# Side-chain variants of a nanobody against LSm8

A tyrosine flanked by a leucine and an isoleucine marks the site addressed here on the U6 snRNA-associated Sm-like protein LSm8. The site lies mostly on β-strands and mixes nonpolar with charged side chains. The binder is a nanobody (VHH). All structures and effects on binding described here are computed by a predictive model, and none is measured at the bench.

Target sequence: MTQALEPFVNRVVSVITSDGRNIVGTMKGFDQSINVILDECHERVYSTNRGVEQVILGLYIIRGDNVALVGELDEELEARLDLSSIKAEPLNECKT

Starting nanobody sequence: EVQLVESGGGLVQPGRSLTLSCAASGFTGGFPLVTWYRQAPGKQRELVAFIMGSLINYADSVKGRFTISRDNAKNSIYLQMNSLRPEDTALYYCAALEGDPDSPRDQLKYWGQGTQVTVSS

In silico complex, binder last:
């Protein structure tokens, strides 16, 4: 049942895609196939030698077959983060 | 190829109504998201409403006054605008997002040419 996503509607979420992208935005809705609509969203791009880069996407659809994980952002933690100082390896592609 | 054609704009007095139409054709994917945007002179483009299947969303500034709907038989999306105000004056665009079935990371975004709505006494 896709009803598990209802608590995320109108919340700022982080979505991890099956191809390893991290997309952050406000969930505006989802359908029965778990296609997810995000608004005011960006992709967070990780690397080992630079801080996290934010690529602006705006209004964006994540296809249900590409959704690996959805989590609500912790607003207090996000207010303390300095993304420009975070370095990590990008996630590997997941086979589905 | 996807094509979007807006119509229905015009000059109207405050408090009146208009219906905008977006004729949309050529979609090959499974879930087109169709959106109305508007842009007033000197301002950033703003989202007014979107529809995908049964999912509908409105900007706070238009809730209760505007209604988005679709007619699948005519491949058309409508924006019914009631109780129009001078601040609704803008160029209104419809736009569409459609996932590429062969490349799920890529999204296509298509724009119409826009239709002008002017609300003034």
């Amino acid at each position: 049942m896709t009803q598990a996503l209802e608590p995320f509607v109108n919340r700022v979420v982080s979505v991890i895609t099956s191809d390893g992208r991290n997309i952050v935005g406000t969930m505006k809705g989802f359908d029965q196939s778990i296609n997810v609509i995000l608004d005011e969203c960006h992709e967070r791009v990780y690397s080992t030698n630079r801080g996290v880069e934010q690529v602006i996407l705006g209004l964006y659809i994540i296809r249900g077959d590409n959704v690996a994980l959805v989590g609500e952002l912790d607003e207090e933690l996000e207010a303390r983060l300095d993304l420009s100082s975070i370095k990590a390896e990008p996630l590997n592609e997941c086979k589905t | 190829e996807v094509q979007l054609v807006e119509s229905g704009g015009g000059l109207v007095q405050p408090g009146r109504s208009l219906t905008l139409s977006c004729a949309a054709s050529g979609f090959t994917g499974g879930f087109p998201l169709v959106t109305w945007y508007r842009q007033a002179p000197g301002k950033q483009r703003e989202l007014v409403a979107f529809i995908m299947g049964s999912l509908i969303n409105y900007a706070d500034s238009v809730k209760g006054r505007f209604t988005i709907s679709r007619d699948n038989a005519k491949n058309s999306i409508y924006l019914q605008m009631n109780s129009l105000r001078p601040e609704d004056t803008a160029l209104y665009y419809c736009a569409a997002l459609e996932g590429d079935p062969d490349s799920p990371r890529d999204q296509l975004k298509y724009w119409g040419q826009g239709t002008q709505v002017t609300v003034s006494s």

Numbering runs sequentially along each chain rather than by an antibody scheme. LSm8 residues are labelled "target", and all others belong to the binder. In the starting model, F31 and L33 of CDR1, F50, M52 and L55 of CDR2, and L97, R105 and Q107 of CDR3 form the interface. Each trial modifies the best design so far and is compared with it.

## Trial 1: L97->E

L97->E gives a poorer predicted binder and is not kept. The CDR3 leucine rests against target L59 and I61, whereas the glutamate variant cannot be placed reliably on the target. A carboxylate is costly to remove from water, and these aliphatic neighbours probably offer it nothing in return.

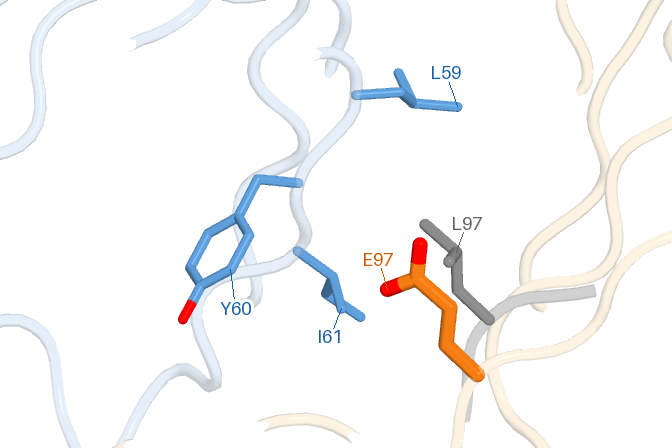
L97->E is shown with the old side chain in gray, the new one in orange, and target L59, Y60 and I61 in blue. Here and below, any dashes link polar atoms that lie close in one sampled model; the discussion ignores those that don't recur across predictions.

## Trial 2: R105->Y

The CDR3 mutation R105->Y is predicted to be neutral, so the starting design stands. The arginine forms a salt bridge with target D19 and a backbone hydrogen bond to target Y60, but it also lies against the like-charged target R21. Tyrosine exchanges these interactions for contact with target V55. Lost attraction, relieved repulsion and new packing may roughly cancel.

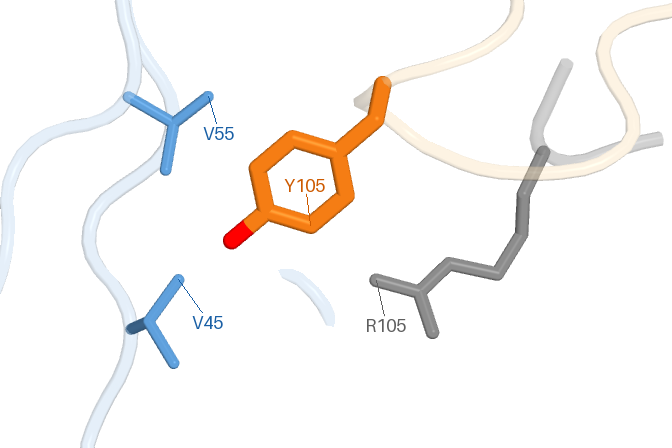
R105->Y is shown with target V45 and V55, the old binder superposed on the new pose.

## Trial 3: R105->D

With R105->D the design ranks about the same, and arginine is retained. Aspartate preserves the backbone hydrogen bond to target Y60 but puts a negative charge near target D19, where the salt bridge was. Tolerance of this reversal suggests that charge here brings little net benefit, perhaps because target D19 and R21 have opposing effects.

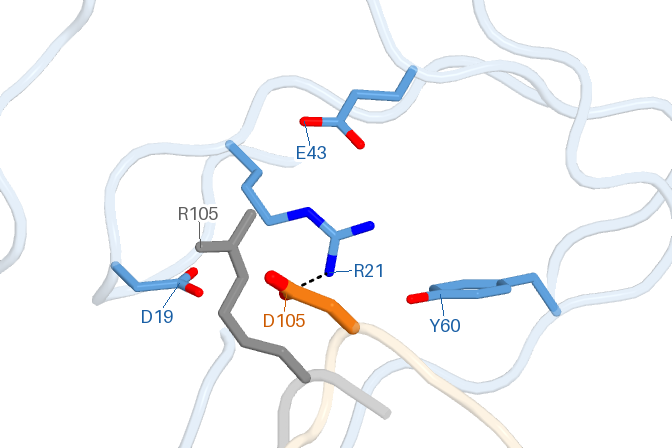
R105->D appears alongside target D19, R21, E43 and Y60.

## Trial 4: R105->P

R105->P ranks worse and is discarded. No dependable bound arrangement emerges, so the fate of the contacts with target D19, R21 and Y60 is unknown. Proline lacks an amide hydrogen and restricts the backbone. Since tyrosine loses the hydrogen bond to target Y60 without penalty, distortion of CDR3 is a likelier explanation than loss of that bond alone.

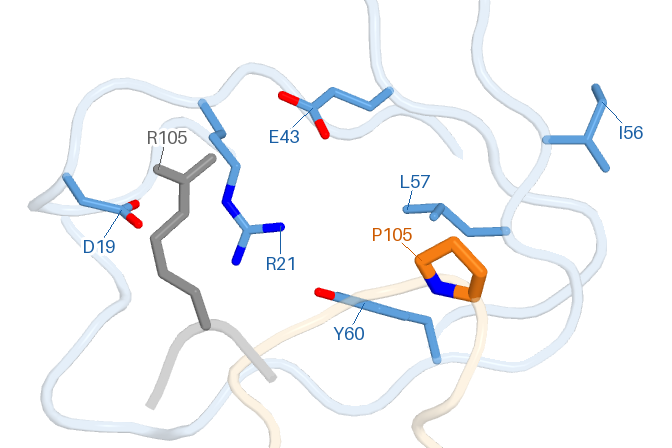
R105->P is superposed on the earlier design's pose, with target D19, R21, E43, I56, L57 and Y60 drawn.

## Trial 5: F50->S

In CDR2, F50->S is predicted to be deleterious, and phenylalanine stays. Its ring lies against target K28 and I37, while the serine variant has no well-defined position on the target. A small hydroxyl side chain presumably cannot cover the isoleucine and the aliphatic stem of the lysine as a broad ring does.

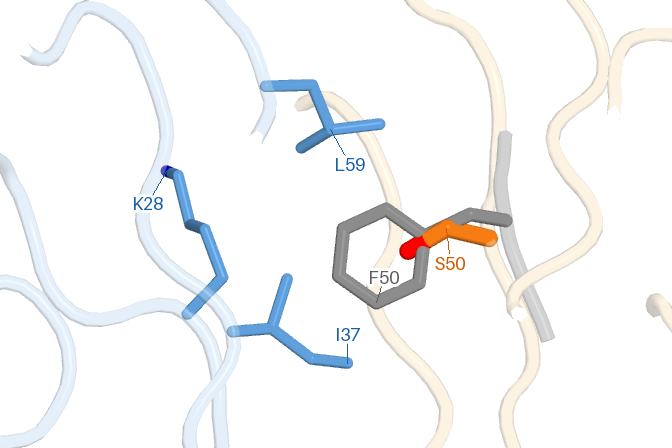
F50->S is drawn with target K28, I37 and L59.

## Trial 6: G99->E + K109->T

G99->E + K109->T yields a better predicted binder, and both CDR3 mutations are carried forward. Neither original residue contacts the target consistently. E99 now forms a salt bridge with target R63, and T109 grazes target L59. The framework also joins in, with Y37 touching and hydrogen bonding to target D39 and L47 meeting target K28. Meanwhile, F31 loses its packing with target R63, as does R105 with target D19, although the latter salt bridge persists. The new charge pair is a plausible source of the gain, but neither mutation is tested alone.

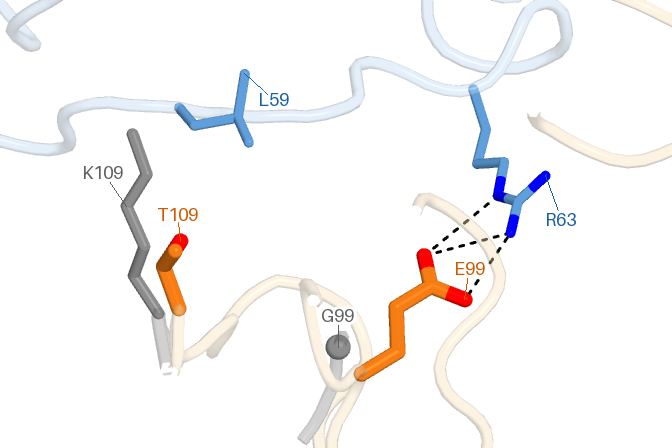
G99->E + K109->T is shown with target L59 and R63, the old binder superposed on the new pose.

## Trial 7: P32->M + L33->M

The CDR1 pair P32->M + L33->M ranks worse than the best design so far and is dropped. The methionines keep their predecessors' partners: target I61 for position 32, and target I37, L59 and I61 for position 33. Elsewhere, L55 gains contact with target G29 and I37, and E99 adds packing with target R63, but Y37 and L47 disengage from target D39 and K28. The longer side chains may shift the nanobody at the expense of its framework contacts.

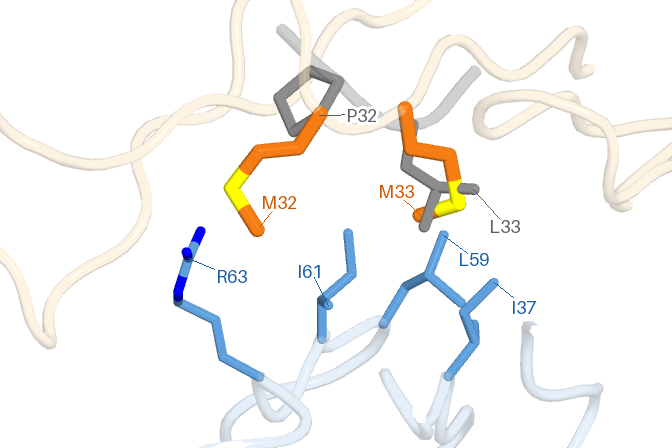
P32->M + L33->M appears with target I37, L59, I61 and R63.

## Trial 8: L33->Y + F50->M

L33->Y + F50->M makes a far poorer predicted binder, and neither mutation is kept. L33 and F50 converge on target I37, with L33 also reaching target L59 and I61 and F50 reaching target K28. The variant's placement is too uncertain to assign contacts. Tyrosine may crowd the aliphatic patch and methionine may cover less of it than a ring, but their contributions cannot be separated.

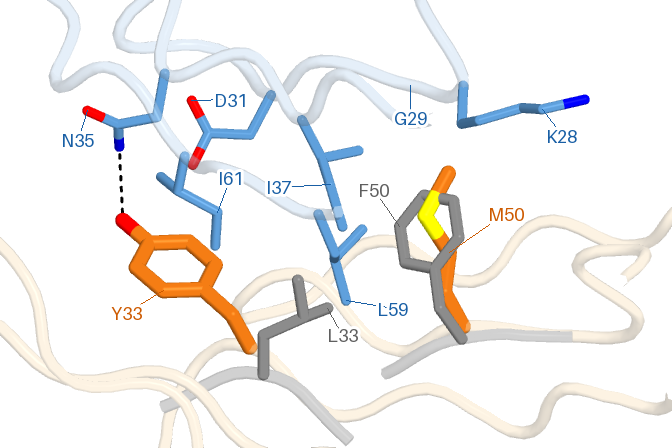
L33->Y + F50->M is shown among target residues including K28, I37, L59 and I61.

## Trial 9: L55->F + R105->I

Together, L55->F + R105->I are predicted to be strongly deleterious and are set aside. Beforehand, L55 in CDR2 touches target F30, and R105 lies by target D19, R21 and Y60. Afterwards, no reliable complex is obtained. The tolerance of position 105 for tyrosine and aspartate casts suspicion on the bulkier F55, although a β-branched isoleucine could also constrain the CDR3 backbone.

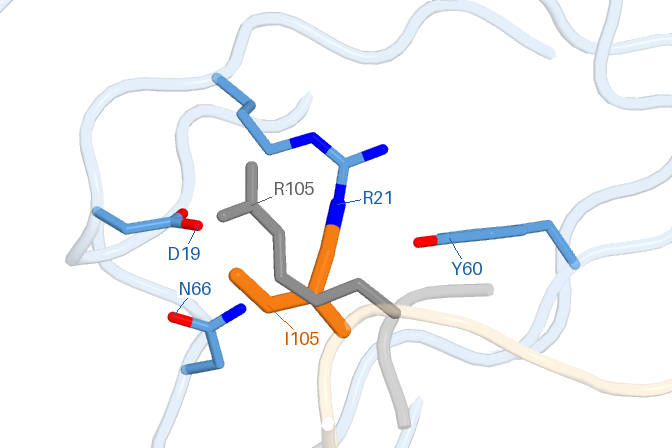
R105->I is drawn with target D19, R21, Y60 and N66.

## Trial 10: N57->G + L108->T

The variant carrying N57->G + L108->T ranks better and becomes the best design so far. In CDR2, N57 hydrogen bonds to the backbone of target K28, whereas glycine makes no lasting contact. Position 108 in CDR3 has no regular target partner before or after, and R105 regains its packing with target D19. These contacts do not readily explain the improvement, which might instead reflect altered loop conformations.

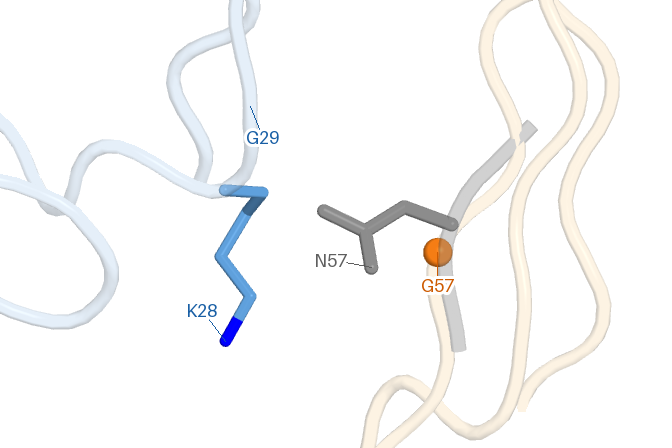
N57->G is shown beside target K28 and G29.

## Trial 11: P32->A

P32->A is predicted to be beneficial and is carried forward. The CDR1 proline sits against target I61, while alanine only brushes target I61 and R63. M52 in CDR2 also gains contact with target N35. Because direct packing at position 32 decreases, the benefit may come from a smaller, less constrained residue letting the surrounding loops settle.

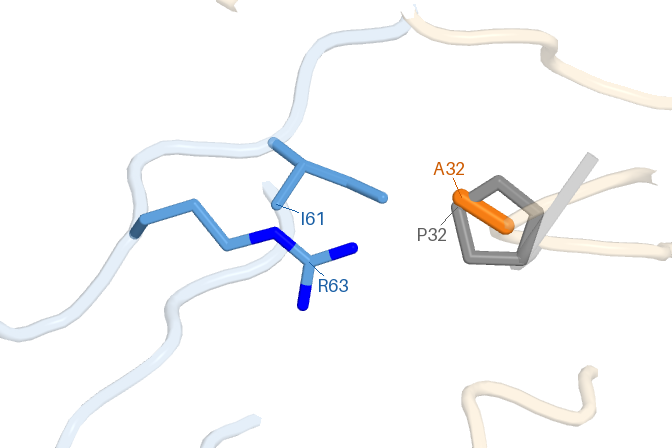
P32->A appears with target I61 and R63.

## Trial 12: A32->I + F50->W

A32->I + F50->W produces a poorer predicted binder, so A32 and F50 remain. Isoleucine restores fuller contact with target I61, and tryptophan lies on target K28 and I37 as phenylalanine does. However, L97 loses contact with target L59. Extra bulk at either position may hold CDR3 away from part of the nonpolar patch.

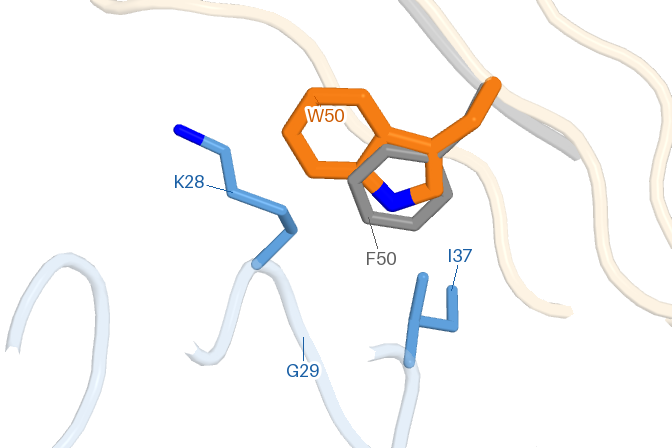
F50->W is drawn with target K28, G29 and I37.

## Trial 13: A32->K + L97->H

With A32->K + L97->H, the design ranks far worse, and the pair is rejected. Lysine brings a positive charge close to target R63, which alanine only skims. Leucine at 97 spans target L59, Y60 and I61, but histidine retains only target L59. Y37 also parts from target D39, and L47 moves from target K28 to target L59. Both charge repulsion and reduced nonpolar coverage could contribute.

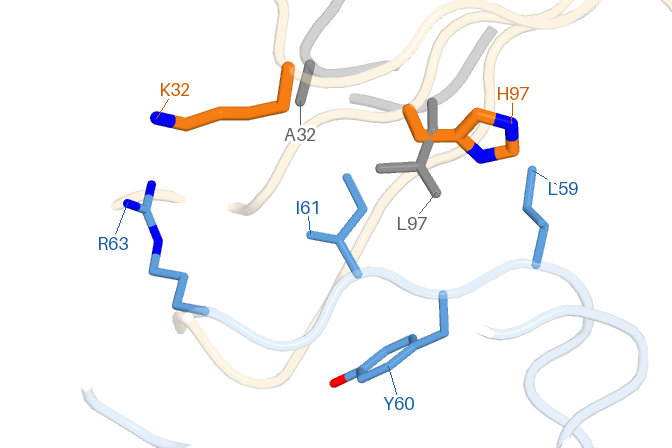
A32->K + L97->H is shown with target L59, Y60, I61 and R63.

## Trial 14: L97->Y

On its own, L97->Y is predicted to be strongly deleterious, and leucine is retained. Tyrosine still contacts target L59, Y60 and I61, and it adds a hydrogen bond to the backbone of target L59. Y37 shifts its packing from target D39 to target L59. The contacts alone do not account for so large a penalty. Taken with the glutamate result, it suggests that this position needs a compact, wholly nonpolar side chain.

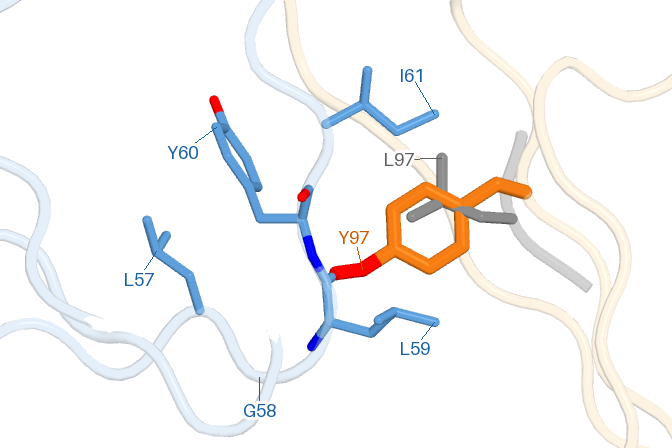
L97->Y appears next to target L57, G58, L59, Y60 and I61.

## Trial 15: R105->S

R105->S leaves the ranking essentially unchanged and is not adopted. Serine keeps the backbone hydrogen bond to target Y60 while giving up both the salt bridge with target D19 and the like-charge contact with target R21. As in trials 2 and 3, the arginine side chain appears to contribute little on balance.

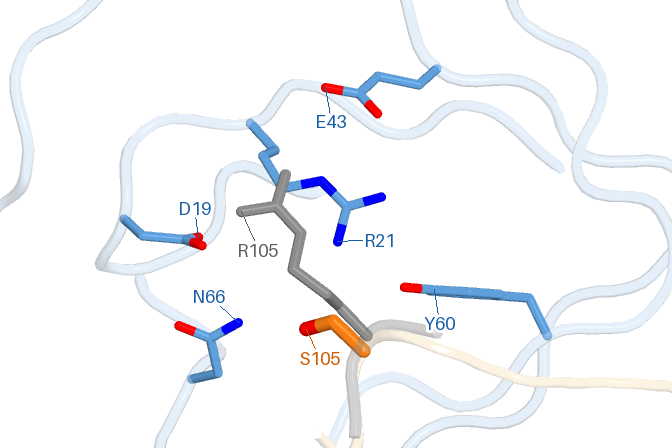
R105->S is drawn with target D19, R21, E43, Y60 and N66.

## Trial 16: Q107->E

Q107->E gives a far poorer predicted binder and is not kept. The CDR3 glutamine lies along target Y60 and I61 and hydrogen bonds to the backbone of the latter, whereas the glutamate variant finds no convincing docked position. Glutamate has nearly the same shape but is charged and lacks the amide donor. Loss of that hydrogen bond, or partial burial of the charge, probably explains the result.

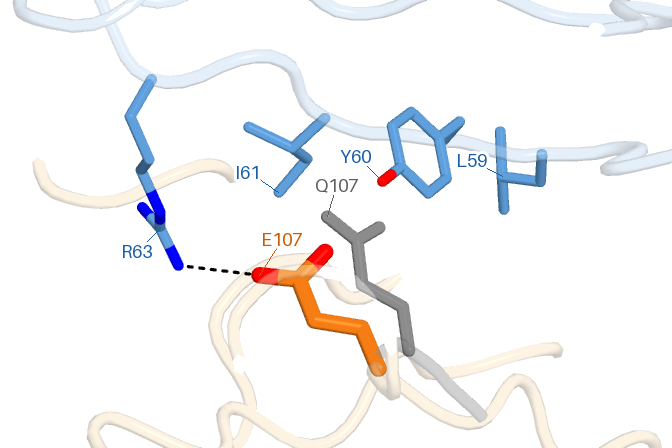
Q107->E is shown with target L59, Y60, I61 and R63.

## The resulting design and what the site favors

The best design overall is that of trial 11, which carries P32->A + N57->G + G99->E + L108->T + K109->T. It ranks far better than the starting design, and its interface is predicted with confidence.

Final nanobody sequence: EVQLVESGGGLVQPGRSLTLSCAASGFTGGFALVTWYRQAPGKQRELVAFIMGSLIGYADSVKGRFTISRDNAKNSIYLQMNSLRPEDTALYYCAALEEDPDSPRDQTTYWGQGTQVTVSS

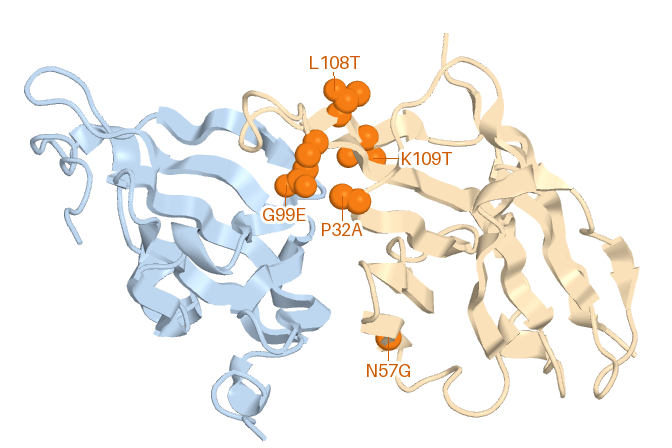
The whole final complex is shown with the target in pale blue, the binder in pale orange, and the side chains that differ from the start as orange spheres.

The predictions favor closely fitted nonpolar coverage of target I37, L59, Y60 and I61, supplied by leucines at 33 and 97, phenylalanine at 50 and methionine at 52. L55 extends the interface to target F30 and D31. Among polar contacts, they favor a neutral amide at 107 for the backbone of target I61. The higher-ranked designs also pair an acid at 99 with target R63 and place framework Y37 and L47 against target D39 and K28, although these features are never tested in isolation. Alanine suits position 32 better than proline, and position 105 accepts arginine, tyrosine, aspartate or serine.

Single mutations argue against glutamate or tyrosine at 97, serine at 50, proline at 105 and glutamate at 107. Paired mutations suggest, less firmly, avoiding extra bulk at 32, 33, 50 and 55, and positive charge near target R63. At the nonpolar centre of this site, predicted binding appears to depend more on matching side-chain size and polarity than on adding contacts.